The target is 5-formyltetrahydrofolate cyclo-ligase from Granulicatella balaenopterae, with this sequence: MMVTKQDIRKSYLEKVKQTSQQERRQQEKEICQQLCQLQVWKEAKTIALTLPMAHELSLDEVFEAAQMAGKCVVVPITRPNHKMVFVYYDAEGPFEMTDFGVREPVFEGSQVCPKTQIDLVVVPGVSYSRSGERVGFGGGYYDRFLADFTQTKLSLAYDFQLYEETIWPREKTDITLDMIITRKGVDVS

The starting design is a 67-residue helical minibinder: MREPSREEAAELIRRFKENPSVRGMNALIYVVYELLGGDDEGLDRLEARFFDDPDEFLERLIEYLER

This is the structural model for those sequences.
């Protein structure tokens, strides 16, 4: 029986609901510890992160680790024609709320970080396979952005987001991650 | 709390096309898939087919909702 990407997205939301906040916070801390031990993290000067929604894996530990290590953080915004660019992150804003309740930096006054200056992208997603394949939340923004990205692309995942095999349909446009990090360790593709 | 009607979801997509965002797209796709109740293969193929043209993908979602 064929599993669709939407089946995977639904399963993800159910599993997040079944996972306590305490367990999520614990996994996030352990994942961040794994990330910070990697050479690709230590060498990276500019890190692309997201501003996660409530059901997503929180990056609070990673934002703090980047700040303590003196790394530059960039975060995404959407430009005309569904183009995604990254801007330098300022914790004090300014931010705006979209119609969907999503917080984003205000583009006016933000400084765009060129793609070539980003050393490491933490890619959001719903599920991953050990071979580096990913189901995103939809819309293809990261897949389009990363198509010509040559530096490290990795994802951080709760245990339940990692599949032994890719059981969903793959598209030619789906990017492949360099690494996937869970509390249990690092999978390199 | 209240699930939107198909017409309300189509109007939400029209507003989104005027001011798109990465996270807004994610939220929209979730709402549409839940509302349409399981045409998962058709929607996956639509998303893949219009990978390079998100505006066209959104127009096709509107058509889907308004059928």
């Amino acid at each position: 029986m064929m599993v669709t990407k939407q089946d995977i997205r639904k399963s993800y939301l159910e599993k997040v609901k079944q996972t306590s906040q305490q367990e999520r916070r614990q996994q996030e801390k352990e994942i961040c510890q794994q990330l910070c031990q990697l050479q690709v993290w230590k060498e990276a000067k500019t890190i692309a992160l997201t501003l996660p929604m409530a059901h997503e894996l929180s990056l609070d530990e990673v934002f703090e680790a980047a700040q303590m290590a003196g790394k530059c953080v960039v975060v995404p915004i959407t430009r005309p024609n569904h183009k995604m660019v990254f801007v330098y992150y300022d914790a004090e804003g300014p931010f705006e709320m979209t119609d969907f309740g999503v917080r984003e930096p205000v583009f006016e006054g933000s400084q765009v970080c060129p793609k070539t200056q980003i050393d490491l992208v933490v890619v959001p997603g719903v599920s991953y396979s050990r071979s580096g394949e990913r189901v995103g939340f939809g819309g293809g923004y990261y897949d389009r952005f990363l198509a010509d990205f040559t530096q490290t692309k990795l994802s951080l995942a709760y245990d339940f987001q990692l599949y032994e095999e890719t059981i969903w349909p793959r598209e030619k446009t789906d990017i492949t991650l360099d690494m996937i990090i869970t509390r249990k360790g690092v999978d390199v593709s | 709390m209240r699930e939107p009607s198909r017409e309300e979801a189509a109007e939400l997509i029209r507003r989104f096309k005027e001011n798109p965002s990465v996270r807004g797209m994610n939220a929209l796709i979730y709402v549409v898939y839940e509302l349409l109740g399981g045409d998962d293969e058709g929607l996956d193929r639509l998303e893949a087919r219009f990978f390079d043209d998100p505006d066209e993908f959104l127009e096709r979602l509107i058509e889907y909702l308004e059928r």

Every structure and outcome here is computed, not measured in a laboratory. The binder's second helix supplies much of the interface: Val22, Met25, Asn26 and Ile29 lie along the target's Phe137–Tyr141 stretch, while Arg23 pairs with the target's Glu56. The binder's Leu12, Phe16, Ala27 and Leu28 gather around the target's Phe100, and its Phe51 rests against the target's Asp143 and Arg144. Each mutant is compared with the reference, the best design so far.

What is the predicted effect on binding of Ala48→Ile with Asp55→Leu?

Decline. In the reference, Ala48 in the third helix touches the target's Glu171, and Asp55 in the fourth hydrogen-bonds to the target's His82. Leucine cannot make that bond, and isoleucine brings greasy bulk beside a charge. Either could hurt, but the mutant has no reliable placement to inspect.

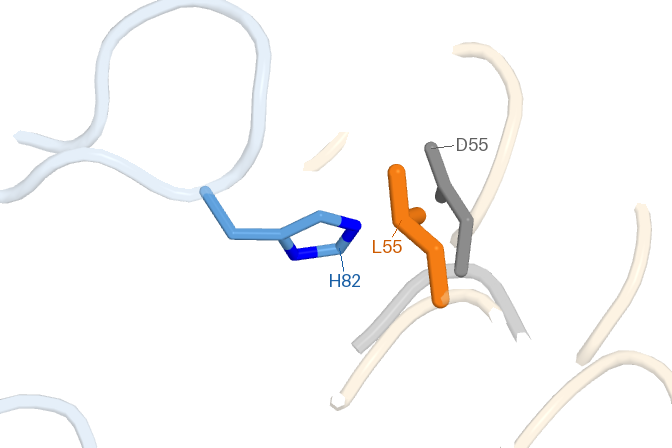
Asp55→Leu is overlaid on the earlier pose near the target's His82, with the old side chain gray, the new one orange and target residues blue. Each close-up shows one of several predicted models, with close polar atoms joined by dashes; the text goes by what most predictions agree on, which may be fewer bonds.

Is the Met25→Phe mutant predicted to bind better, worse or the same?

Better. Phenylalanine keeps methionine's contacts with the target's Gly139 and Tyr141 and adds Gly138. Glycines leave backbone exposed, which probably suits a flat ring. The gain comes despite lost hydrogen bonds from the binder's Tyr33 and Glu47, and Phe25 joins the reference.

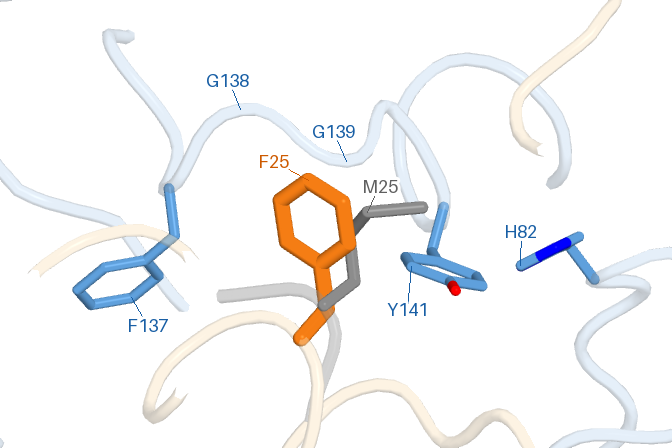
Met25→Phe is shown with the target's Phe137, Gly138, Gly139 and Tyr141.

After Tyr30→Arg, is the binder expected to hold the target more or less avidly?

Far less avidly, it seems. Tyr30, in the second helix, lies against the target's Leu13, whereas the mutant finds no convincing pose. A flexible, charged side chain is probably a poor substitute for a ring on this hydrophobic spot.

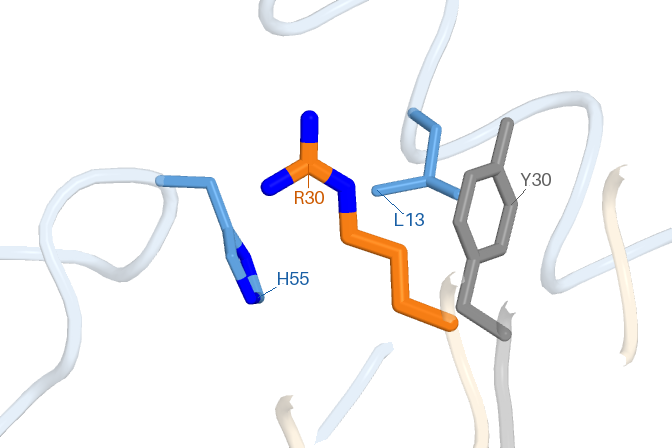
Tyr30→Arg is shown with the target's Leu13 and His55.

What do Val22→Glu and Ile29→Met together do to predicted binding?

A large improvement. Glu22 keeps the backbone hydrogen bond to the target's Thr78 and the packing on its Met84 and Tyr141, and also reaches its Tyr142. Met29 settles against the target's Phe137, which isoleucine only grazed. The binder's Tyr30 also picks up the target's His55, and its Tyr33 bonds to the target's Arg9. Longer reach plausibly helps at both sites, though the credit cannot be divided. Both mutations are carried forward.

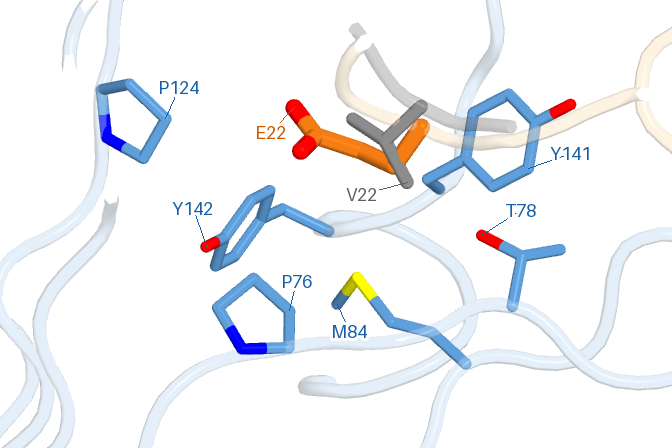
Val22→Glu is shown with the target's Thr78, Met84, Tyr141 and Tyr142.

Does Met29→Val come out better, worse or the same in modelled binding?

Far worse. Valine still touches the target's Phe137, but the binder's Tyr33, one turn along, loses its contacts with the target's Gln6, Arg9 and Phe137. Long, pliable methionine seems to seat this part of the helix better than a short, branched side chain.

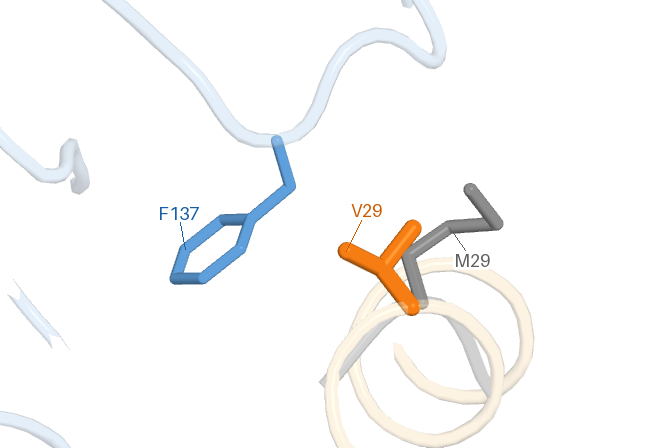
Met29→Val is shown with the target's Phe137.

With Leu12→Ile, is the modelled binding more or less avid?

Less avid, it seems. Both side chains, on the first helix, pack against the target's Phe100, so the contacts do not explain the drop. Isoleucine's branch near the backbone may fit the helix less comfortably.

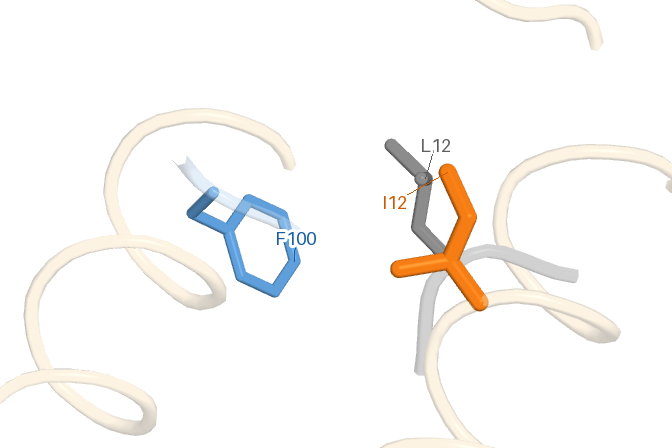
Leu12→Ile is shown with the target's Phe100.

How would one sum up the predicted effect of Ser21→Asp with Tyr30→Arg?

A steep decline. In the reference, Ser21, just before the second helix, hydrogen-bonds to the target's Glu104, and Tyr30 covers the target's Leu13 and His55. The mutant cannot be placed with confidence. Aspartate might repel Glu104, but Arg30 was damaging alone, so Asp21's share is unknown.

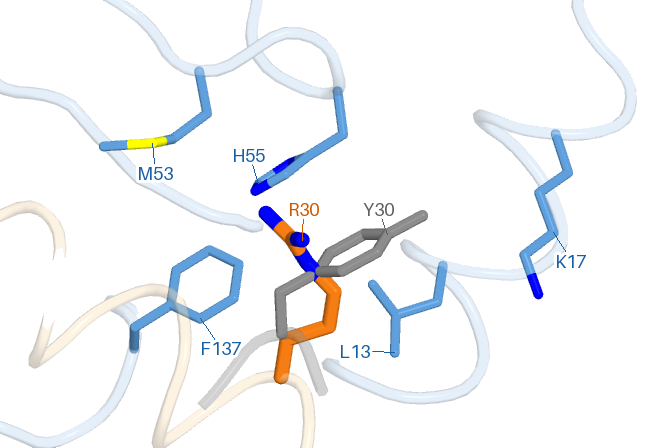
Tyr30→Arg is overlaid on the earlier pose near the target's Leu13, His55 and Phe137.

Is the mutant with Arg23→Phe and Glu47→Ile predicted to be better, worse or the same?

Far worse. Arg23 forms a salt bridge with the target's Glu56 and bonds to the backbone of its Leu51, while Glu47, in the third helix, pairs with the target's Arg9. Hydrophobic replacements can do none of this, which may be why no dependable pose emerges. The two losses cannot be weighed separately.

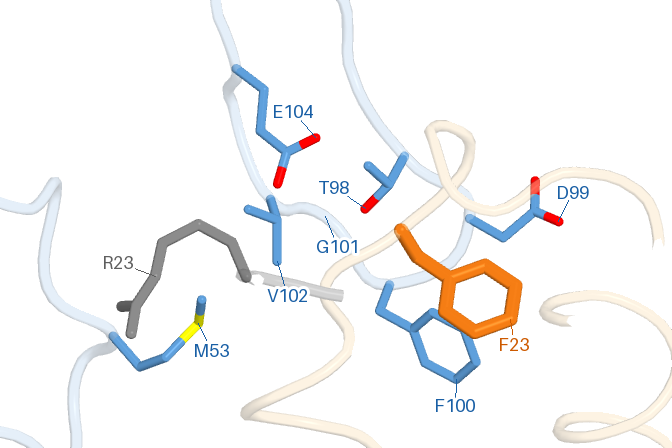
Arg23→Phe is overlaid on the earlier pose near the target's Met53, Phe100, Val102 and Glu104.

After Gly24→Arg and Asp55→Thr, should binding be more or less avid?

Far less avid, the prediction suggests. Gly24, in the second helix, hardly meets the target, whereas arginine makes salt bridges to the target's Glu96 and Glu104 and packs on its Thr98 and Phe100. However, Thr55 gives up aspartate's bond to the target's His82, and the binder's Ala27 slips off the target's Phe100. Crowding at position 24 or the missing bond could outweigh the new charge pairs.

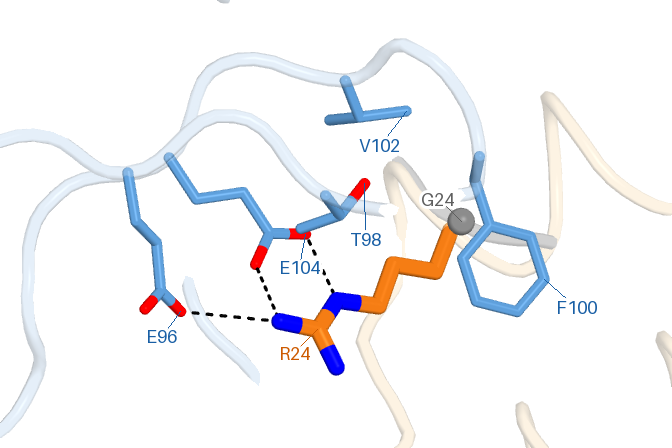
Gly24→Arg is shown with the target's Glu96, Thr98, Phe100 and Glu104.

In brief, what follows for computed binding from Leu28→Val with Leu36→Ser?

A decline. Leu28 presses against the target's Phe100, which the shorter valine scarcely reaches. Loop residue Leu36 has no lasting target contact, and serine only brushes the target's Lys10. Thinner packing around Phe100 is a plausible cause, though the serine may contribute.

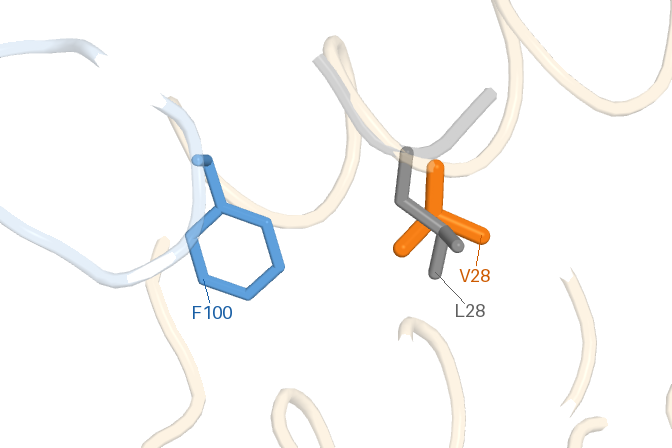
Leu28→Val is shown with the target's Phe100.

Is Asp39→Glu better, worse or the same for predicted binding?

Far worse. Asp39, in a loop, makes a backbone hydrogen bond to the target's Asp7 despite their like charges. Glutamate loses that bond and merely skims the target's Gln6. The charge is unchanged, so the extra length may disturb the loop's fit.

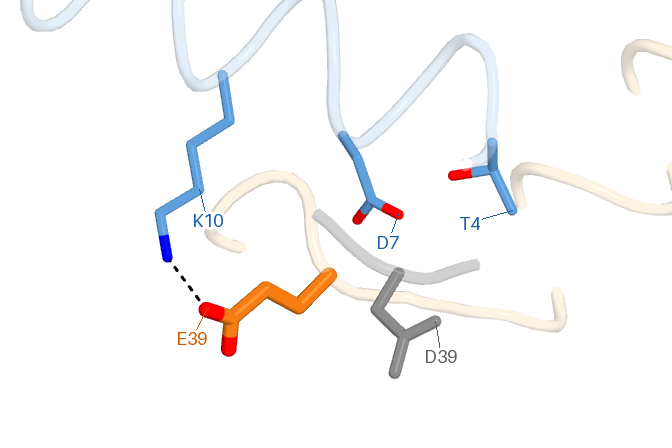
Asp39→Glu is shown with the target's Thr4, Asp7 and Lys10.

After Val31→Lys and Tyr33→Ile, is the binder predicted to bind more or less avidly?

More avidly, it seems. Position 31 makes no steady target contact before or after. Ile33 gives up tyrosine's hydrogen bonds to the target's Arg9 and Phe137 backbone, and packs against the target's Arg9 and Leu13 instead. The binder's Glu47 also gains contact with the target's Gly138. A compact hydrophobic side chain may suit this patch, although Lys31 could help indirectly. Both enter the reference.

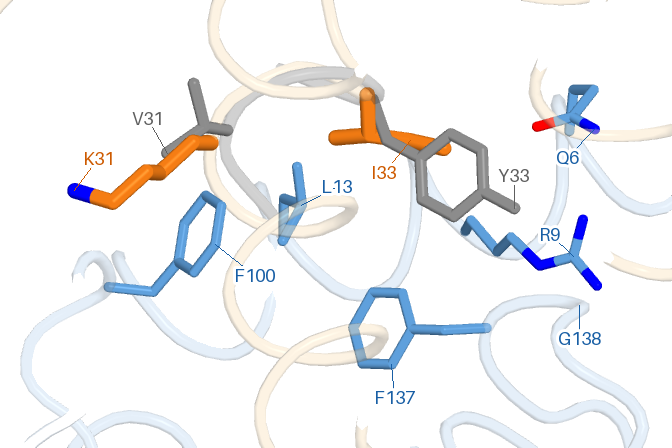
Tyr33→Ile and Val31→Lys are shown with the target's Arg9, Leu13, Phe100 and Phe137.

Put briefly, what is the modelled consequence of Glu3→Arg with Tyr30→Arg?

A sharp decline. Glu3, near the binder's N terminus, has no regular contact with the target, while Tyr30 still lies on the target's Leu13 and His55. Again no trustworthy pose appears, and the earlier single mutant makes Arg30 the likelier cause.

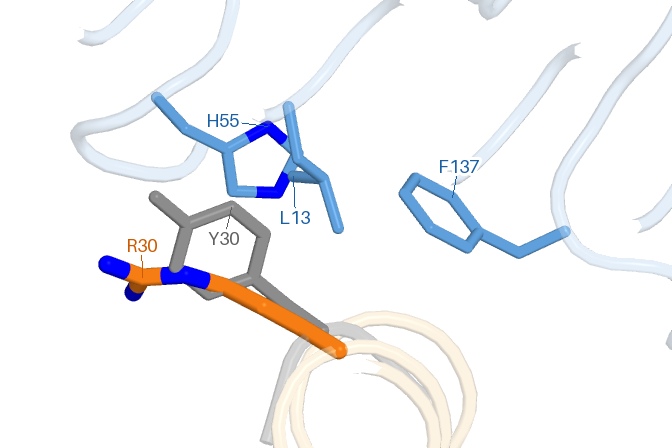
Tyr30→Arg is shown with the target's Leu13, His55 and Phe137.

Do Ala10→Val and Arg15→Asn leave predicted binding better, worse or the same?

Worse. Both sit in the first helix, where position 10 stays clear of the target. Arg15 forms a salt bridge with the target's Asp99, which short, neutral asparagine cannot replace. Some packing is gained along the second helix and some lost along the third. The missing bridge is a likely contributor, though it is not tested alone.

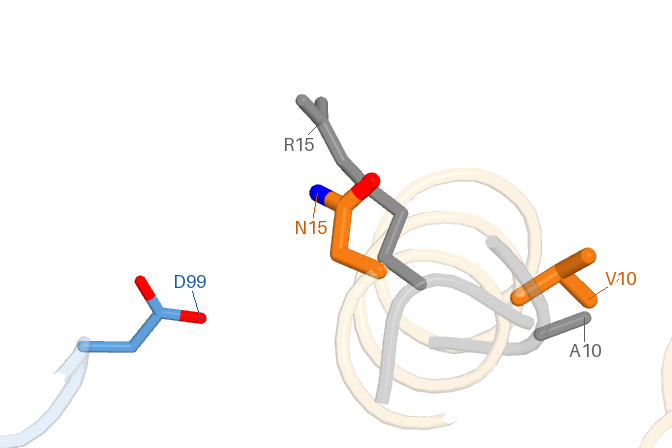
Arg15→Asn and Ala10→Val are shown with the target's Asp99.

With Ala27→Leu and Ile33→Phe, is binding expected to be more or less avid?

Far less avid, apparently. Leu27 packs on the target's Met53 and Phe100, which alanine only brushes. Phe33 keeps the target's Leu13 but trades its Arg9 for Gln6, and the binder's Glu41 and Asp44 lose contacts with the target's Thr4 and Lys5, respectively. Added bulk at either site may shift the binder.

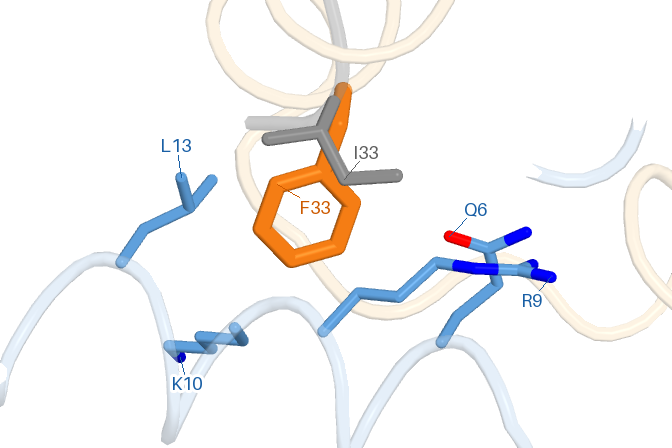
Ile33→Phe is shown with the target's Gln6, Arg9, Lys10 and Leu13.

The best design overall carries Val22→Glu, Met25→Phe, Ile29→Met, Val31→Lys and Tyr33→Ile. It has a confidently modelled interface and is predicted to bind far better than the start: MREPSREEAAELIRRFKENPSERGFNALMYKVIELLGGDDEGLDRLEARFFDDPDEFLERLIEYLER

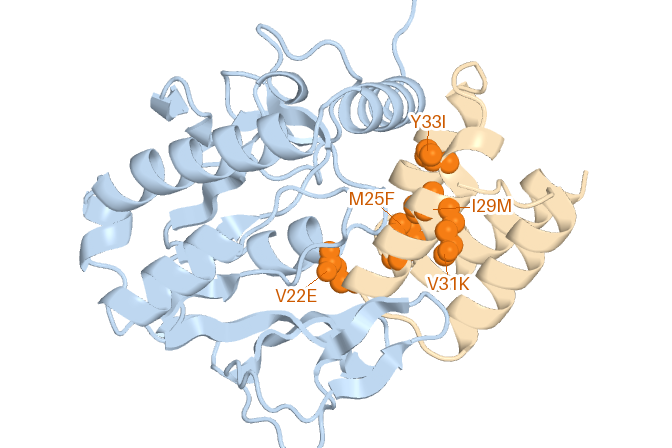
The final complex shows the target in pale blue and the binder in pale orange, with side chains changed from the start as orange spheres.

What, then, does this target want from a binder?

The predictions favor a second helix with a ring at 25 over the target's Gly138 and Gly139, methionine at 29 against its Phe137, and tyrosine at 30 on its Leu13 and His55. Glutamate at 22 and isoleucine at 33 also look suitable, though each arrived with another mutation. Leucines at binder positions 12 and 28 are preferred around the target's Phe100.

They also favor keeping the binder's Asp39, and, on evidence from double mutants, the pairings of its Arg15, Arg23, Glu47 and Asp55 with the target's Asp99, Glu56, Arg9 and His82, respectively. They disfavor arginine at 30, valine at 29 and, less certainly, extra bulk at 24, 27 or 48 or phenylalanine at 33.